Editing a minibinder against Giardia pyridoxal phosphate homeostasis protein

A tyrosine, the only aromatic side chain in the site, marks this face of the pyridoxal phosphate homeostasis protein from Giardia. Around it lie short stretches of loop and helices that mix small hydrophobic residues with charged ones. The binder is a helical protein of 85 residues. All structures and binding effects here come from computer modelling, not measurement.

Target sequence: MSTVAGALRDIRAGLGHAKLIAVSKTKPVEAILEAYAAGQRLFGENYVQELVKKAEAVQGVASDIEWHFIGHLQTNKARDVAFIPNCVVQTVDSDRLARRLSELRPDELGPLRVMIQINISGELTKSGCTVEDAIELAQLISALPRLRLIGLMTIGAPDASEYSFRALVDARNVIEQAVKLEEKLELSMGMSSDYQLAVKMGADYVRVGSAIFGERTYSQQKGQLQNSDE

Starting binder: SWFEAVDGLLSPEERRKQMIALAAEVTHLDGVLGFRHSKAGGADAADLEETIEAAREIRRQALKQRATREQVEMFLRLRRRYMGR

Backbone model:
């Protein structure tokens, strides 16, 4: 009996129109393929090298996986992510990173889909940009030839979920009034402990890891610590 | 400046840019106030609820190009008190 398939079914029942991103960081390719066999197509990864290896490993058997990079993306690692055909980068928070991704994205793959990460909590040490900076970044991305701005992302604060989600919804409204965009911005917010509230408040994507994969995976890898899935 | 915008001293396009910038700053303040509210109790929670609604009203009026000088002054007071700047 697969607890992955059961977990996916239970979570999907509460999502309405929102899409589930199965956060697979530190999990082996076998866990991804188990979720894939149960119908999961969106996977979230936090670490560039791990993402690249996993995308290569599943290429022949699960080529329709859509990868979401949800970790901090250093500009010097942008090439590896920009070359992944079916990928969304949810963590763009600077004009330097946006320009570099656009420069590196091969024309034949089409525009790289990106989201701007917003620092809603106000904590100066967290990733993400302010709403004011996001207005400028949205204008820049809209003019870059090989990027497609599709949404906004936040991690939020775990003990203030409702205020974090409302702040991201309000940020979308401000940004969309400031910048003429081709598409409505989608919202990536909500994780294992609060995705039901996020969906109720208008999330288009939720990011769930441990509730799907449990405690069965061991990893010796320690990466940059900003928890975008918990 | 936001004062120039609300005092009628800017072109319509520049005033609009200033009012959107104000709304972006209010959105940050709203998040900060929300964190404070999540940890507050009793009379402090009630005071924060009133402050949050006042901030949201400033944003609503800014987005409608109807923010007032009094609202800009209120925002600056709240920003200093809750965000230290």

The binder meets the site with helices 2 and 3. Its H37 and I52 rest against the tyrosine, target Y163, its A24 and T27 lie on target V131, and its R59 forms a salt bridge with target D170. Each mutant is built on the best design so far, called the reference, and compared with it. Edits always refer to binder residues.

1. I20V makes predicted binding much weaker. In the reference, I20 on helix 2 rests against target A178, whereas the mutant has no reliably modelled position on the target. Valine keeps the branched, hydrophobic character but is a carbon shorter, so reach may matter here.

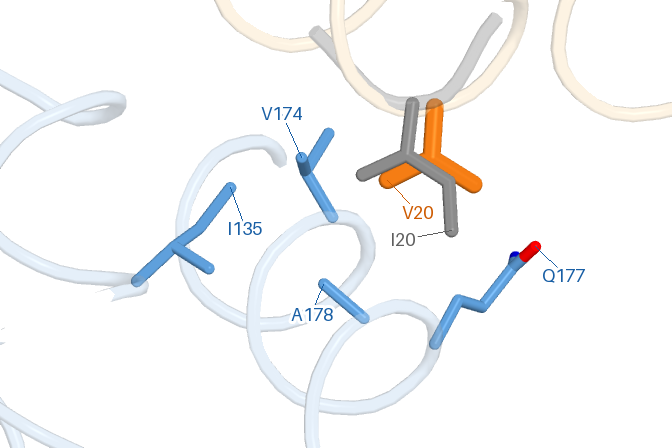
Binder edit I20V, with the old side chain in gray, the new one in orange, and target I135, V174, Q177 and A178 in blue. Only one of the repeated predictions is pictured each time, with dashes for its possible hydrogen bonds; the text follows the consensus of the predictions, so the two can differ.

2. With A24T/R56N, predicted affinity decreases sharply. A24 on helix 2 fits against target V131 and E132, and R56 on helix 3 lies along target R166 despite their shared positive charge. The mutant's placement is uncertain. Threonine may crowd the alanine's space, or asparagine may be too short to keep the helix 3 contact, but the effects cannot be separated.

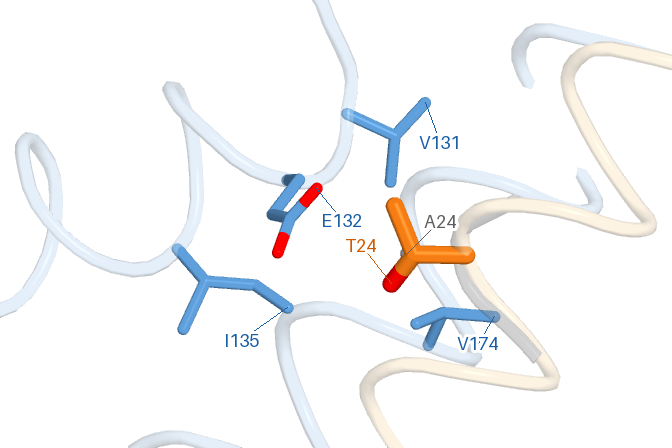
A24T overlaid on the reference pose, beside target V131, E132, I135 and V174.

3. T27G/R59K gives far weaker predicted binding. T27 on helix 2 touches target V131 and A171, while R59 on helix 3 pairs with target D170. No convincing complex emerges for the mutant. Lysine keeps the charge, whereas glycine removes a side chain and tends to loosen a helix, so T27G is the likelier cause on chemical grounds alone.

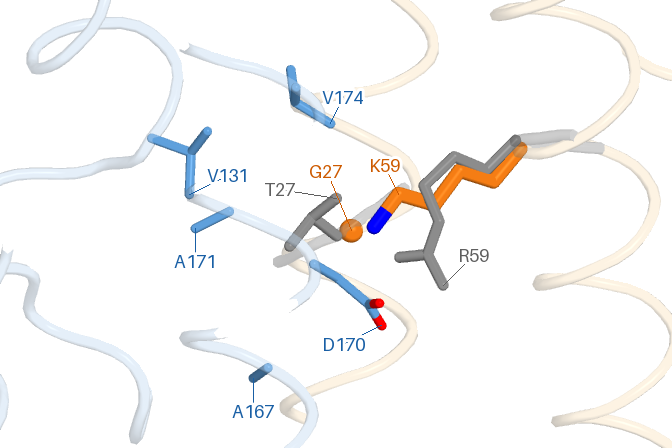
T27G/R59K superimposed on the reference pose, with target V131, A167, D170, A171 and V174.

4. For T27L/F35K, predicted affinity decreases greatly. Both edits remove helix 2 side chains that touch the target: T27 at target V131 and A171, and F35 at A157 in a target loop. The mutant cannot be placed with confidence. Leucine may have an unsuitable shape, or lysine may be a poor substitute for a ring against a nonpolar residue.

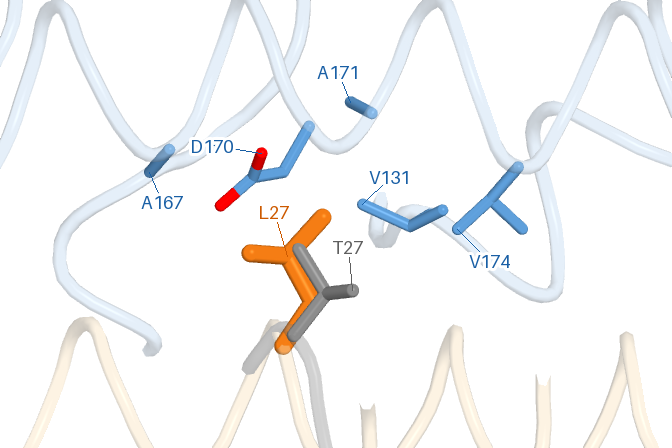
T27L among target V131, A167, D170, A171 and V174.

5. H28D/R85E makes predicted binding stronger. H28 on helix 2 leans on target G122, while the new D28 sits against target T130 and V131 and hydrogen bonds to the backbone of V131 and E132. A carboxylate is a good partner for backbone amides, which plausibly outweighs the nearby negative charge of target E132. Binder E25 and F35 also gain packing on target E132 and E123, respectively. Position 85, in a loop, has no lasting target contact either way, so D28 probably matters more, although it is not tested alone. Both edits enter the reference.

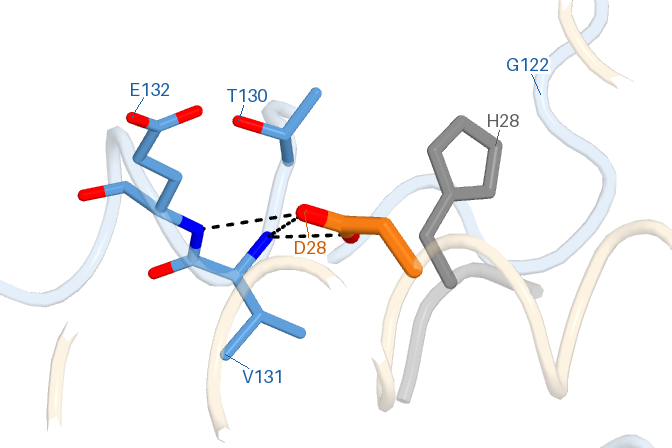
H28D with target G122, T130, V131 and E132.

6. Predicted affinity decreases with H37L. The histidine on helix 2 both presses against target Y163 and hydrogen bonds to it. Leucine keeps the packing but has no polar atom to offer, which suggests that the hydrogen bond contributes.

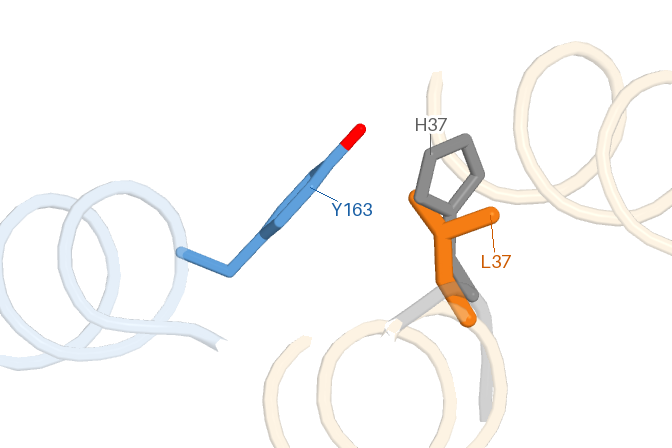
H37L next to target Y163.

7. The I52T mutant has much weaker predicted binding. I52 reaches target Y163 from helix 3, and with threonine there the binder finds no dependable pose. A smaller side chain bearing a hydroxyl probably gives the aromatic ring too little hydrophobic surface.

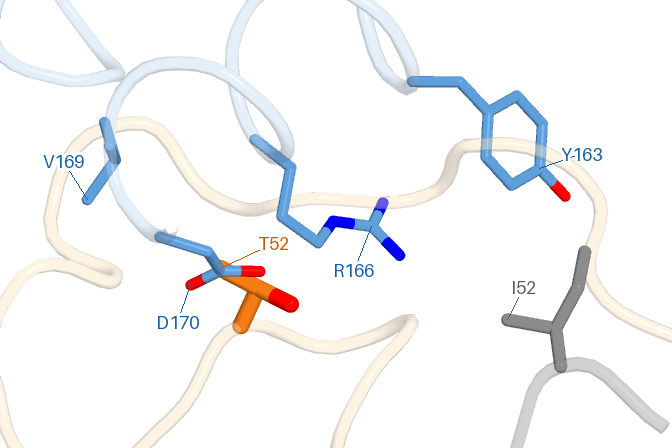
I52T laid over the reference pose, near target Y163, R166, V169 and D170.

8. E25D decreases predicted affinity. E25 on helix 2 packs against target E132 even though both are acidic. The shorter aspartate loses that packing yet stays close to the like charge, so it seems to keep the cost of the contact without the benefit.

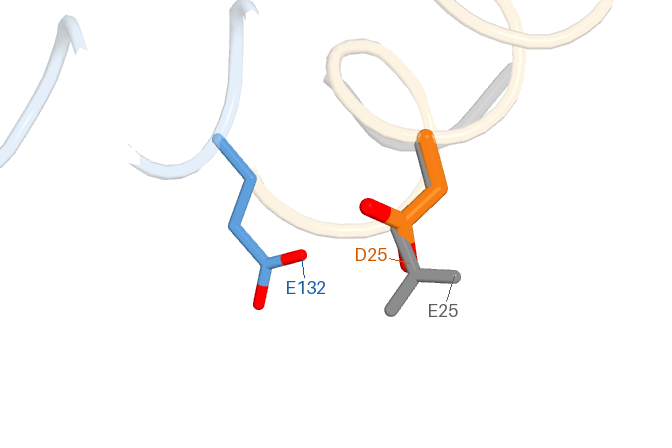
E25D opposite target E132.

9. With G31W, predicted binding is far weaker. G31 on helix 2 only grazes target I120 and A167, and the mutant yields no trustworthy complex. If even glycine comes within reach of the target, there is probably no room for an indole ring.

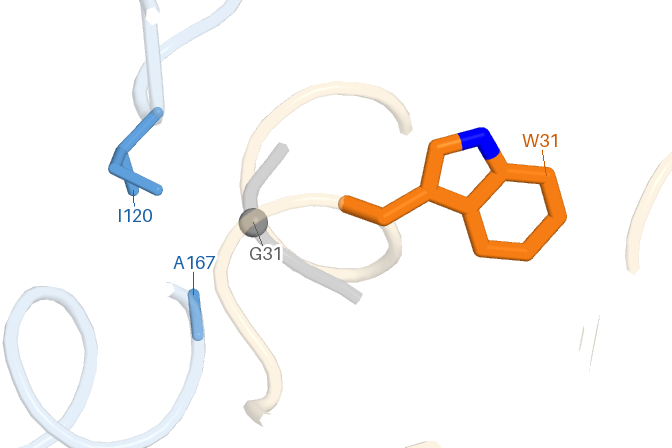
G31W placed on the reference pose, with target I120 and A167.

10. T27I increases predicted affinity. In the reference, T27 contacts target V131, D170 and A171. Isoleucine keeps V131 and D170 and exchanges A171 for target A167 and V174. On helix 3, binder R56 now meets target Y163, and binder L63 meets target V174. Isoleucine retains threonine's β-branching while replacing the hydroxyl with a larger hydrocarbon group, which appears to suit this patch of valines and alanines. The edit is carried forward.

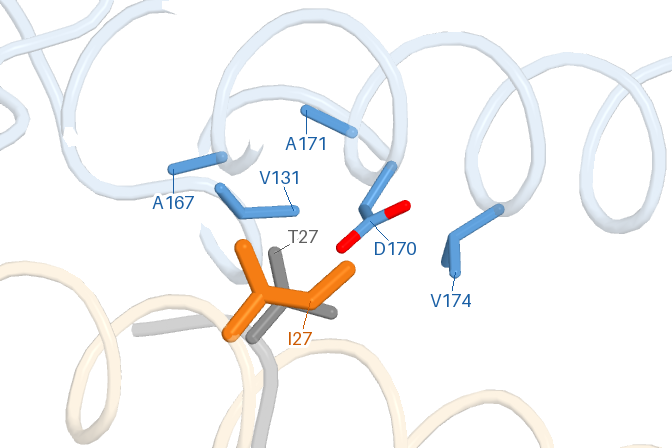
T27I amid target V131, A167, D170, A171 and V174.

11. V6I/F35H/E53R leaves predicted binding much weaker. F35 lies against target S121 and A157 in the reference, but H35 here merely brushes target E123 and A157. Neither position 6 on helix 1 nor position 53 on helix 3 holds a target contact before or after. Looser packing on the loops may contribute, as may indirect effects of the other edits on the binder's helices.

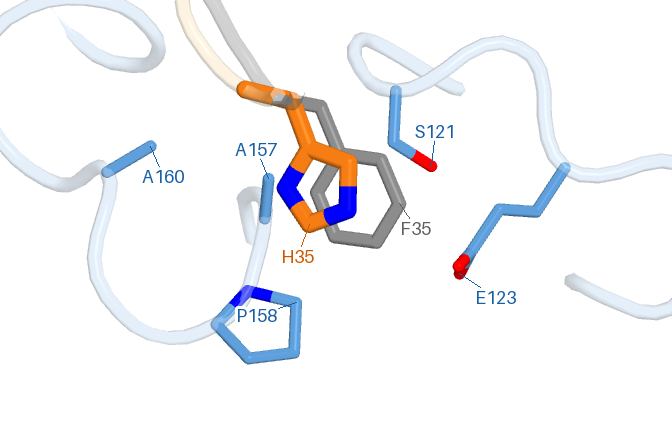
F35H near target S121, E123, A157, P158 and A160.

12. G31A/H37E brings a large decrease in predicted affinity. G31 skims target I120 and S121, H37 bonds to and packs against target Y163, and the mutant has no well-defined pose. Even a methyl group may crowd position 31, and glutamate lacks histidine's ring and cannot donate a hydrogen bond when charged. Either edit could be responsible.

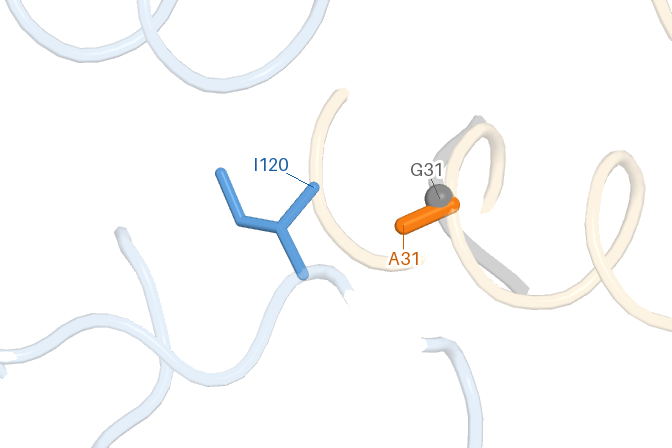
G31A beside target I120.

13. For D30L/F35H/S38A, predicted binding is stronger. All three edits lie on helix 2. L30 makes no persistent target contact, but it removes an acid from the vicinity of target D170. H35 keeps the phenylalanine's contact with target S121, gives up A157 and hydrogen bonds to target E123. A38 sits on target D159 and A160, as serine does, and binder R56 loses its packing on target Y163. Relief of repulsion and the new hydrogen bond are both plausible gains. Since F35H also appears in mutant 11, without that bond, its value may depend on the accompanying edits. All three join the reference.

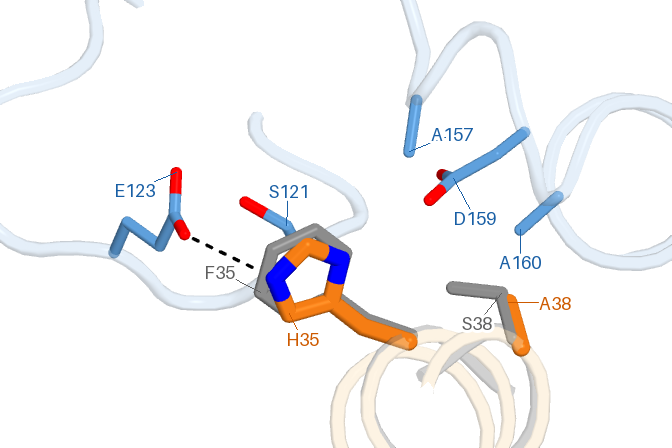
F35H/S38A with target S121, E123, A157, D159 and A160.

14. Predicted affinity decreases steeply with A24R/H37K. The reference has A24 against target V131 and H37 against target Y163, while the mutant's contacts are too uncertain to read. Arginine may be too bulky for position 24, and a flexible lysine may fail to reproduce the histidine's fit to the tyrosine.

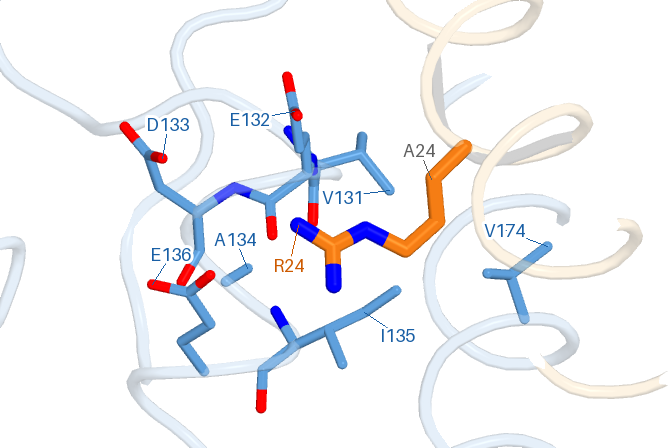
A24R overlaid on the reference pose, with target residues including V131, E132, I135 and V174.

15. H37W/R56V makes predicted binding far weaker. W37 still packs against target Y163 but lacks the histidine's hydrogen bond. R56 has only a glancing contact with that tyrosine, V56 has no steady contact, and binder L63 loses its packing on target V174. As with H37L, packing alone seems insufficient at position 37, though valine, a modest helix former, may also disturb helix 3.

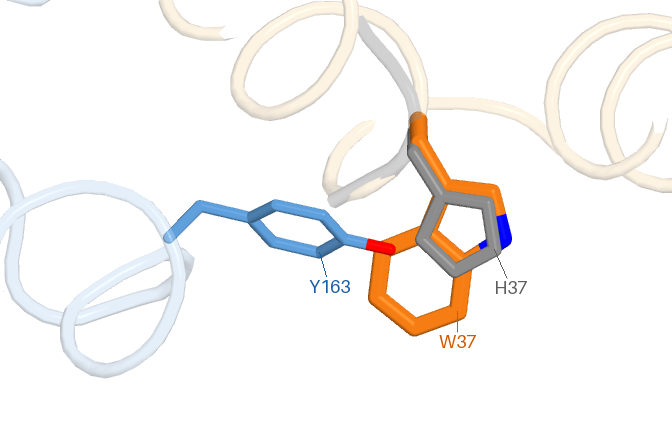
H37W alongside target Y163.

16. With A24K/V32E, predicted affinity decreases greatly. On helix 2, A24 contacts target V131, and V32 lightly touches the target loop at I120, S121 and G122. The mutant settles into no reliable arrangement. Both edits put long, charged side chains close to the target. Every larger residue tried at position 24 accompanies a large loss, which suggests tight space, although each comes with a second edit.

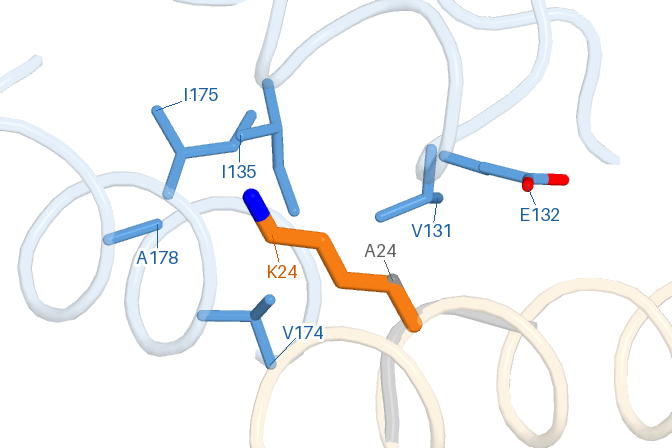
A24K superimposed on the reference pose, among target V131, E132, I135, V174, I175 and A178.

17. R56Y/R59K gives stronger predicted binding. Where R56 only skims target Y163, Y56 lies against target R166. A neutral aromatic ring is a common partner for arginine and may suit this spot better than another positive charge. K59 preserves the salt bridge to target D170 and adds packing against it. Binder K59 and R60 now sit near the like charge of target R166, apparently at a tolerable cost. The pair is kept, with each edit's share unresolved.

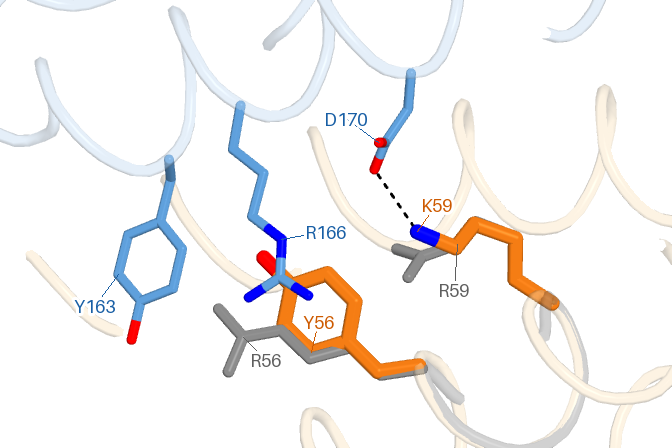
R56Y/R59K facing target Y163, R166 and D170.

18. E25R/A38M leaves predicted affinity essentially unchanged. R25 keeps the packing on target E132 and turns a like-charge pairing into a salt bridge. M38 retains target D159 and A160 and also reaches target Y163. Binder A24 gains contact with target E132, and binder D28 is no longer near that residue's charge. These contacts look favorable and do not explain the flat result. The reference stays as it is.

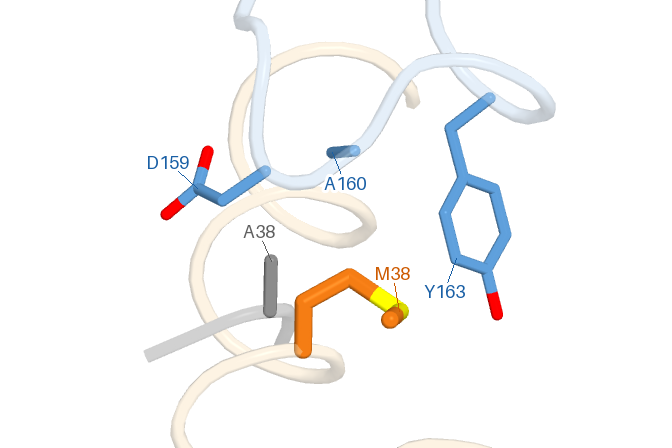
A38M with target D159, A160 and Y163.

The best design overall is mutant 17, which carries T27I/H28D/D30L/F35H/S38A/R56Y/R59K/R85E. Its predicted binding is much stronger than that of the starting binder, and its interface is modelled with confidence.

Final binder: SWFEAVDGLLSPEERRKQMIALAAEVIDLLGVLGHRHAKAGGADAADLEETIEAAYEIKRQALKQRATREQVEMFLRLRRRYMGE

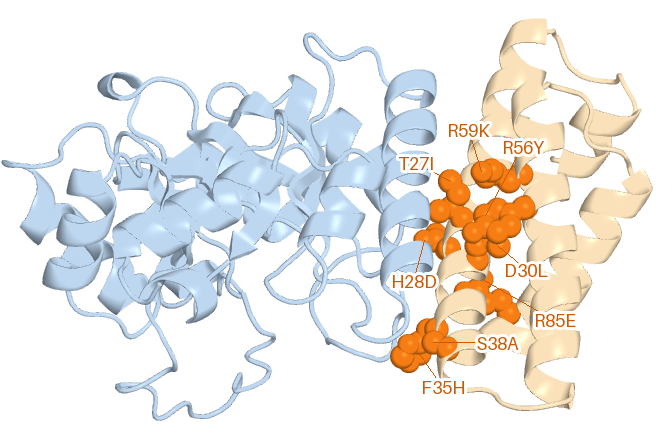
The whole final complex, with the target in pale blue, the binder in pale orange, and side chains that differ from the start as orange spheres.

Against this target, the predictions favor closely fitted hydrophobic side chains over the helical patch of target V131, A167, V174 and A178. In the binder that means isoleucine at positions 20 and 27, each supported by a single edit, together with L63 and probably a small alanine at 24. At target Y163 they favor a hydrophobic I52 and an H37 that both packs and hydrogen bonds.

The favored polar contacts run from binder D28 to the backbone of target V131 and E132, from binder H35 to target E123, and from a positive residue at binder position 59 to target D170. Binder R16 bonds to the backbone of target Q177 but is untested. Tyrosine at binder position 56, a neutral residue at 30 and alanine at 38 also belong to the favored design, though, like D28 and H35, they are supported only in combination. At binder position 25, enough length to pack against target E132 appears to count for more than charge.

The predictions argue against shortening binder I20 or E25, making I52 small and polar, giving up the hydrogen bond of H37, or adding bulk at G31. With less certainty, they also disfavor enlarging A24 or stripping the side chain from position 27.